# Fitting a minibinder to the helical face of Csm2

How does a small protein grip a surface where greasy patches lie among long, charged side chains? Covering leucine, proline and tyrosine can favor binding, but burying a nearby lysine or arginine without a polar partner carries a cost. That is the problem posed by this site on Csm2, a CRISPR system Cms protein from Bacteroidota.

Target sequence: MAQPRQQDQRRGRENQPPRQWVDDFDPKWIQKGIDKTGISFCEKFGKFLKEQNLSSSQIRNVFGELKRIQMKGFESEKTAFLLLKPKMSYAVSREGKESLKELSKVFNKAYDAVDTESDNGTTHFNNLVDFMESVLAYHKAYGGK

The starting minibinder, 63 residues long: QSEEEEILRKLAPRSEYFVDNPEKMNDKEDELFDKLLEAFENGEDILELAEELYEAVKEVVEE

Predicted starting complex, target first:
């Protein structure tokens, strides 16, 4: 069986790689609901995205779709939900902007925490919406838009 | 529908490949995804487009 290995391990001179924002994400914010640590993350991350010049319009398309799914009902909108990750991934690949890449990695981890196969799926989905709403709210707050 | 969901569940994690490998996305996949989204937004059946896109993406990701 081929190993599902990663990434090249050591390259010549290896400093510890910088910690990415996704490394601080905790799936429990989606599975159990956001807590004080999660709120602090959303604030710091929203500020970072603003400082890196990510405009609110660049993330609003995915967030708008999350709200639409929430309003219609998660259980009846599973196809729309399954299209969110490709939609985000292709938006990132088309734009090539580093801040959007950081957002997509965080979004993908949060997205993956939603258990679409269990009775908890709608609760997880609602927590995903709350999480993304918090990131967007802080992004906007630091940019004054 | 269940068949659409099965295909999309396979497509979604593979599409994540292009976040770190944007240069690997080609014109065929790009066009198929736009057609898929347009069909979905118009309330049209998306199964064939989703299958075509999945196969194109799989070929790139699993080469």
């Amino acid at each position: 069986m081929a190993q599902p290995r990663q990434q090249d391990q050591r390259r010549g001179r290896e400093n510890q790689p910088p910690r990415q924002w996704v490394d601080d994400f905790d799936p429990k914010w989606i599975q159990k609901g956001i807590d004080k640590t999660g709120i602090s993350f959303c604030e710091k991350f929203g500020k970072f995205l603003k400082e890196q010049n990510l405009s609110s319009s660049q993330i609003r398309n995915v967030f708008g779709e999350l709200k639409r799914i929430q309003m219609k009902g998660f259980e009846s909108e599973k196809t729309a939900f399954l299209l969110l990750k490709p939609k985000m991934s292709y938006a990132v690949s088309r734009e090539g902007k580093e801040s959007l890449k950081e957002l997509s990695k965080v979004f993908n981890k949060a997205y993956d925490a939603v258990d679409t196969e269990s009775d908890n799926g709608t609760t997880h989905f609602n927590n995903l919406v709350d999480f993304m709403e918090s990131v967007l709210a802080y992004h906007k707050a630091y940019g004054g838009k | 529908q269940s068949e659409e969901e099965e295909i999309l569940r396979k497509l979604a994690p593979r599409s994540e490949y292009f976040v770190d490998n944007p240069e690997k996305m080609n014109d065929k996949e790009d066009e198929l995804f736009d057609k898929l989204l347009e069909a979905f937004e118009n309330g049209e059946d998306i199964l064939e487009l989703a299958e075509e896109l999945y196969e194109a993406v799989k070929e790139v990701v699993e080469e």

All structures and binding effects here are model predictions, not experimental findings. Each mutant carries one swap and is compared with the baseline, the best design up to that point.

## The binder's loop and third helix

Q: Binder P22, in the loop after the first helix, rests against target S93. Should I expect P to V at position 22 to leave binding intact, or change it?

A: Leave it intact, by prediction, so the baseline stays. V22 keeps S93, reaches target S89 and Y90, and makes a backbone hydrogen bond to R94. Binder R9 and A12 lose contacts, which may offset those gains.

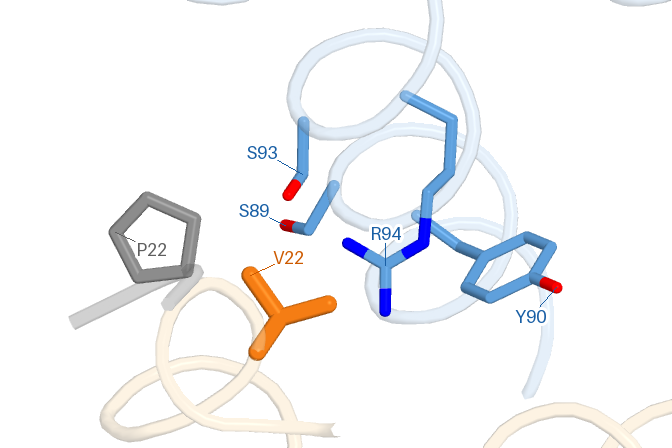
P to V at position 22 beside target S89, Y90, S93 and R94, with the old binder laid onto the new pose; in close-ups the old side chain is gray, the new one orange and the target's residues blue. Only one of the repeated predictions is pictured each time, with dashes for its possible hydrogen bonds; the text follows the consensus of the predictions, so the two can differ.

Q: Binder I46, in the third helix, only grazes target T79. Does I to S at position 46 help or harm binding?

A: It harms predicted binding severely. S46 has no steady contact with the target. So slight a touch hardly explains so large a loss; the isoleucine may instead support the binder's own helix packing, which a small polar side chain would do poorly.

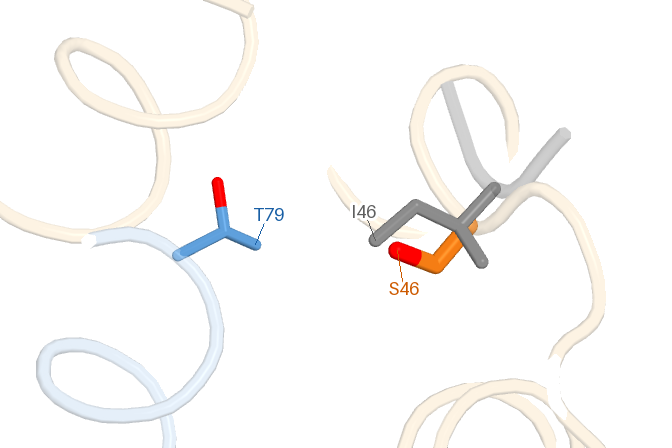
I to S at position 46, with target T79.

## Around target T79 and L82

Q: Binder E5, early in the first helix, lies against target L82. Is the mutant with E to N at position 5 predicted to bind more strongly?

A: Yes, it appears to, and it becomes the baseline. N5 keeps L82 and also meets target T79, forming a hydrogen bond. A short, neutral amide plausibly suits this pairing of hydroxyl and leucine better than a longer, charged side chain. Farther away, binder D30 gains hydrogen bonds to target Y90, which may contribute.

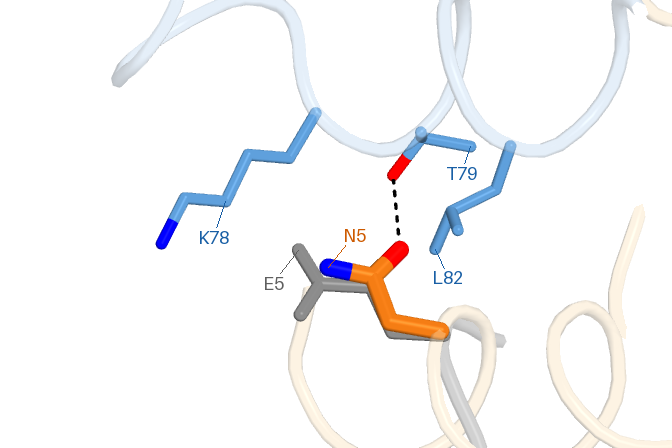
E to N at position 5, with target K78, T79 and L82.

Q: In this baseline, binder I46 brushes target T79 and L83. How does I to D at position 46 affect recognition of the target?

A: Predicted recognition suffers badly. D46 makes no lasting target contact, and binder L36 loses target L83. Both polar replacements fare poorly, which fits the idea that a hydrophobic residue here holds the binding face in shape.

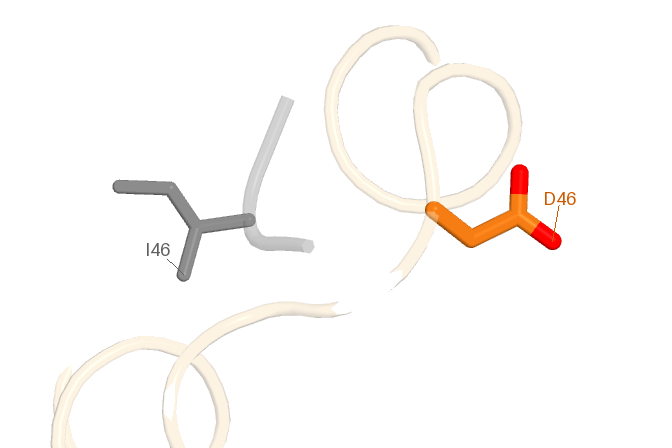
I to D at position 46, with the old binder laid onto the new pose and no target residue close enough to draw.

## The second helix, from target Y90 to L83

Q: Binder D30, in the second helix, lies against target Y90 and hydrogen-bonds to it through both backbone and side chain. Would D to F at position 30 compromise the binder's hold?

A: Unlikely; the hold is predicted to tighten, and F30 joins N5 in the baseline. The hydrogen bonds go, but the ring lies against target Y90, S93 and R94. Covering a tyrosine and an arginine with a flat, nonpolar surface is probably worth more than those bonds. The first helix also adjusts, with binder S15 reaching target K85, V19 reaching S104 and D20 making a backbone hydrogen bond to K101.

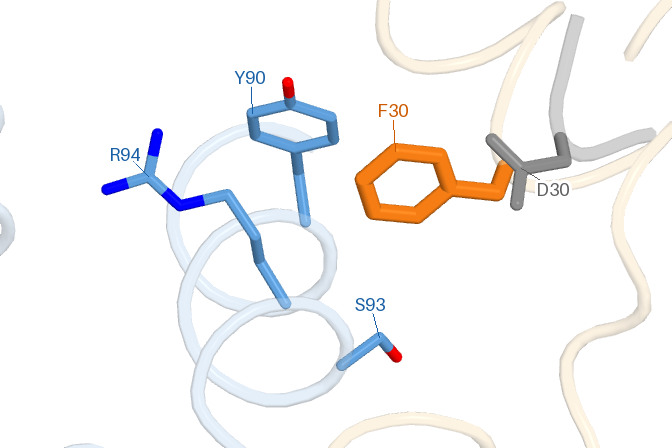
D to F at position 30, with target Y90, S93 and R94.

Q: Binder F40, farther along the same helix, covers target T79, A80 and L83. Should I expect F to I at position 40 to change binding?

A: Yes, much for the worse in the prediction. I40 retains only L83, and binder L36 and L37 lose target L83 and P86, respectively. Isoleucine is hydrophobic too, but it seems to lack the ring's reach across this patch.

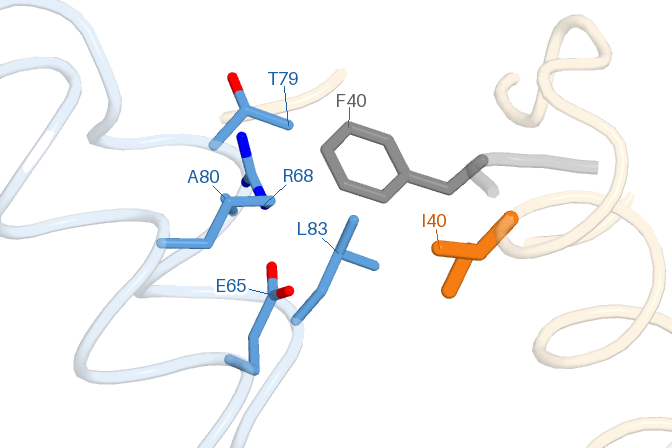
F to I at position 40, with target E65, R68, T79, A80 and L83.

## The central helix of the target site

Q: Binder S15, in the first helix, sits against target K85 and P86. Plainly, does S to A at position 15 help or harm?

A: Neither, really; predicted binding is similar and the baseline stands. A15 keeps both neighbors and adds a backbone hydrogen bond to target S89. The serine hydroxyl appears dispensable.

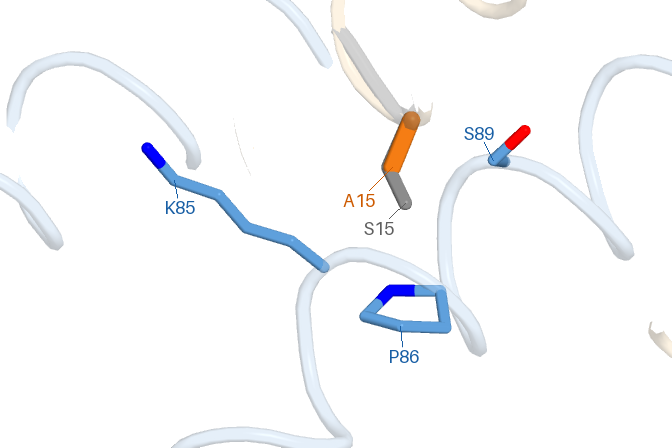
S to A at position 15, with target K85, P86 and S89.

Q: Binder F30 spans target Y90, S93 and R94. Is the mutant with F to P at position 30 predicted to bind more strongly?

A: No, it appears to bind far more weakly. P30 touches R94 and makes a backbone hydrogen bond to it, but leaves Y90 and S93. The first-helix contacts that arrived with F30 also disappear. Proline lacks a backbone amide hydrogen, so it may disturb the helix as well as removing the aromatic surface.

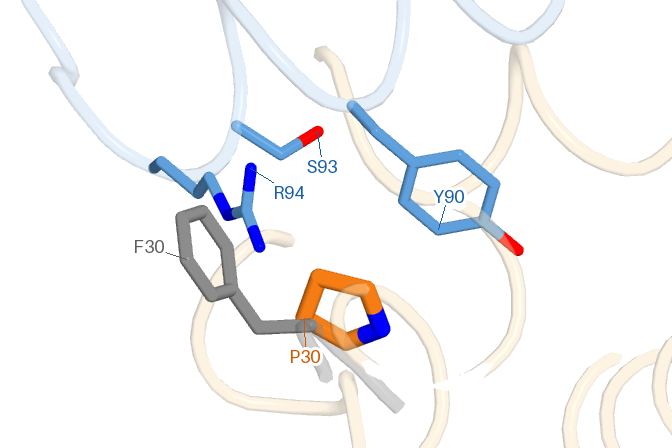
F to P at position 30, with target Y90, S93 and R94.

Q: Binder V19, late in the first helix, nestles against target M88, S89 and S104. What does V to I at position 19 do to recognition?

A: Predicted recognition looks essentially the same, so V19 stays. I19 meets the same residues. There is apparently room for an extra carbon, but little to gain from it.

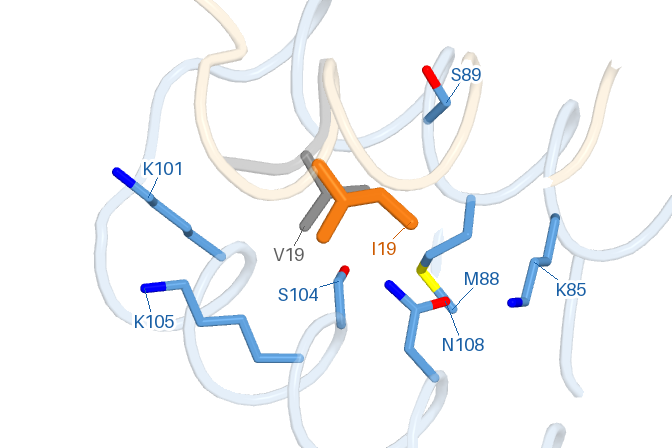
V to I at position 19, with target M88, S89, S104 and their neighbors.

Q: Would F to W at position 30, where the binder's ring meets target Y90, S93 and R94, compromise the hold?

A: Yes, the modelled hold weakens. W30 touches the same residues, so its own contacts do not explain the loss. However, binder S15, V19 and D20 give up the contacts gained with F30, while L11, A12 and E16 regain earlier ones. The larger ring may seat the binder slightly differently.

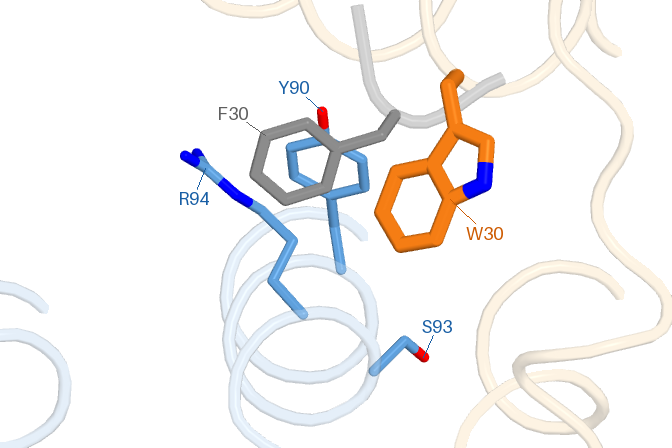
F to W at position 30, with target Y90, S93 and R94.

## The binder's N-terminus and loop

Q: Binder Q1, at the tip of the chain, makes only glancing contact with target T79. Should I expect Q to M at position 1 to leave binding intact?

A: Yes, predicted binding is about the same, and the baseline is unchanged. M1 finds no steady partner, suggesting that this end contributes little.

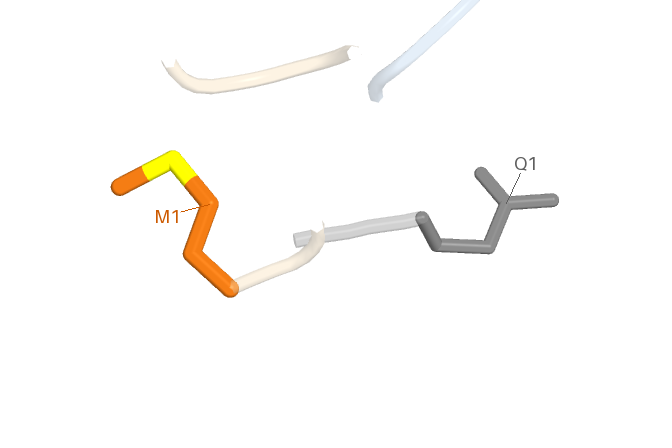
Q to M at position 1, with the old binder laid onto the new pose and no target residue near enough to draw.

Q: Binder M25, in the loop between the first and second helices, leans on target S93. Tell me plainly, does M to F at position 25 help or harm?

A: It harms predicted binding. F25 keeps S93 and adds target Y90, but binder S15 loses K85, V19 loses S89 and D20 loses its bond to K101. A rigid ring may fit less easily than flexible methionine, nudging the first helix out of place.

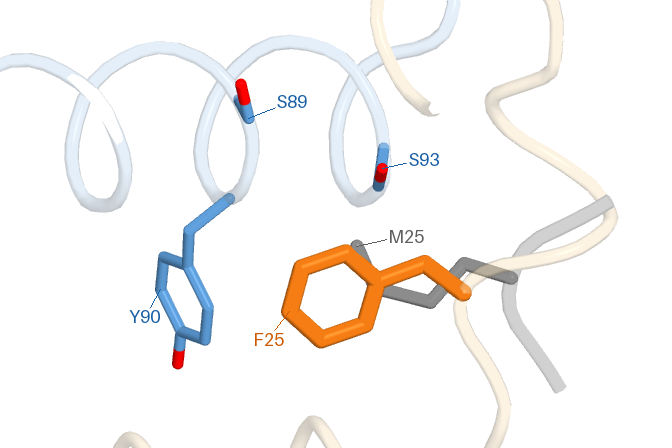
M to F at position 25, with target S89, Y90 and S93.

## Around target K85, P86 and Y90

Q: Binder F33, in the second helix, lies over target P86 and Y90. Is the mutant with F to R at position 33 predicted to bind more strongly?

A: No, it appears far weaker, and the binder shifts on the target. R33 leaves P86, lies against Y90 and R94, and hydrogen-bonds to S93. The swap probably costs a central hydrophobic contact while bringing a positive charge close to the target's arginine.

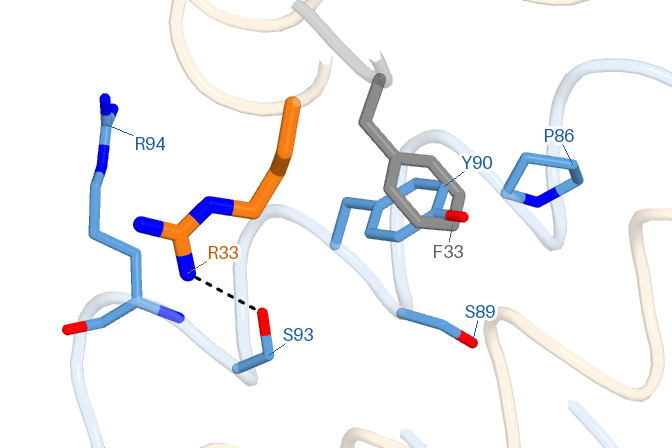
F to R at position 33, with target P86, S89, Y90, S93 and R94.

Q: With binder F30 resting on target Y90, S93 and R94, can you help me understand how F to V at position 30 affects recognition?

A: Recognition is predicted to suffer. V30 touches Y90 and R94 and makes a backbone hydrogen bond to Y90, but loses S93. The first-helix contacts gained with F30 go too. Valine is nonpolar, yet likely too small to replace the ring.

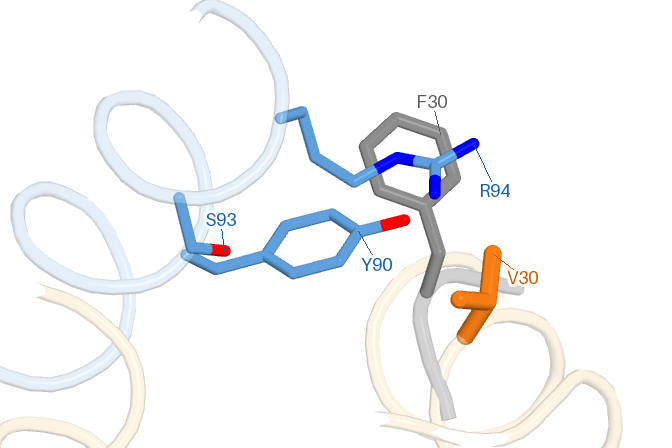
F to V at position 30, with target Y90, S93 and R94.

Q: Binder A12, midway along the first helix, just skims target K85. Would A to E at position 12 compromise the hold?

A: Unlikely; the predicted hold stays about the same, and A12 is kept. E12 forms a salt bridge with K85 and a hydrogen bond to target Y111, but also approaches the negative D112. That repulsion, with the cost of stripping water from a charge, may cancel the benefit.

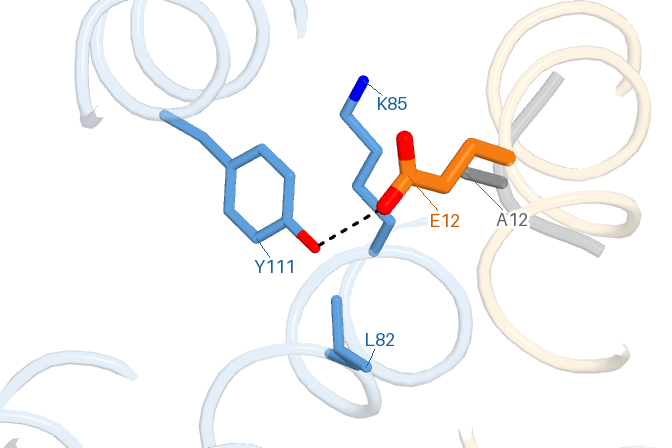
A to E at position 12, with target L82, K85 and Y111.

## The second helix's aromatic contacts

Q: Should I expect F to K at position 30, the binder residue covering target Y90, S93 and R94, to leave binding intact or change it?

A: Change it, for the worse, according to the prediction. K30 lies against Y90 and makes a backbone hydrogen bond to it, but loses S93 and R94. Other contacts hold, which points to a local cause: lysine offers no flat face and shares the charge of R94.

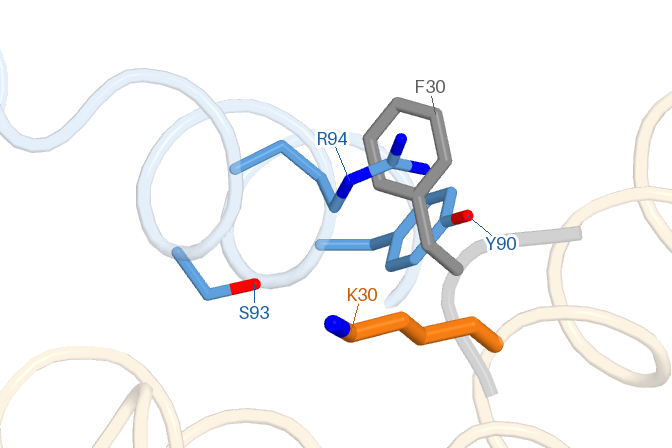
F to K at position 30, with target Y90, S93 and R94.

Q: Binder F40 sits across target T79, A80 and L83. Does F to V at position 40 help or harm?

A: It harms predicted binding, though less than isoleucine does. V40 likewise keeps only L83, again suggesting that the ring's reach matters. Binder I46 now settles against L83, but the contacts do not clearly explain why the smaller replacement costs less.

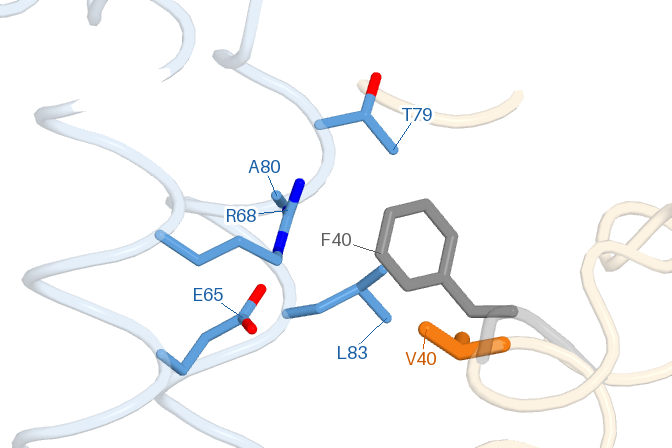
F to V at position 40, with target E65, R68, T79, A80 and L83.

## What this target wants from a binder

The best design carries E to N at position 5 and D to F at position 30. It is predicted to bind far better than the start, with a confidently modelled interface.

Its sequence: QSEENEILRKLAPRSEYFVDNPEKMNDKEFELFDKLLEAFENGEDILELAEELYEAVKEVVEE

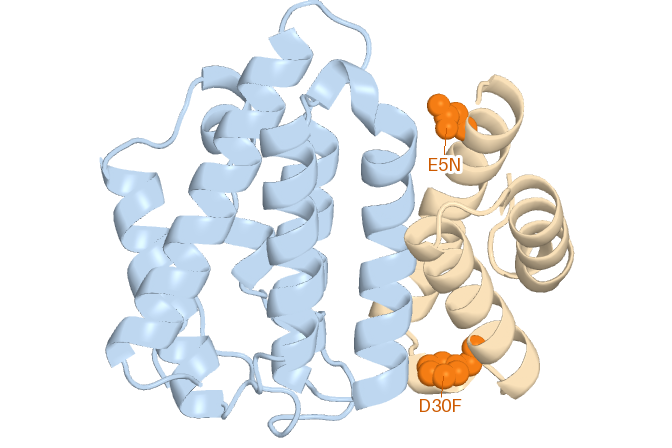
The whole final complex, with the target pale blue, the binder pale orange and the side chains that differ from the start as orange spheres.

The predictions favor a row of phenylalanines along the binder's second helix: F30 on target Y90, S93 and R94, F33 on P86 and Y90, and F40 on T79, A80 and L83. Binder L8, L36 and L37 extend this nonpolar face, though no mutant tests them. At position 5, a neutral amide that can hydrogen-bond to target T79 is preferred over glutamate. Flexible methionine suits position 25, and isoleucine is favored at 46 despite its slight contact. Positions 1, 12, 15, 19 and 22 tolerate the swaps tried without a clear gain.

The predictions argue against positive charge at binder positions 30 and 33, shorter branched side chains at 30 and 40, proline or tryptophan at 30, phenylalanine at 25, and serine or aspartate at 46. For all its charges, this site chiefly appears to reward well-fitted nonpolar surface, with polar groups placed where they have a partner.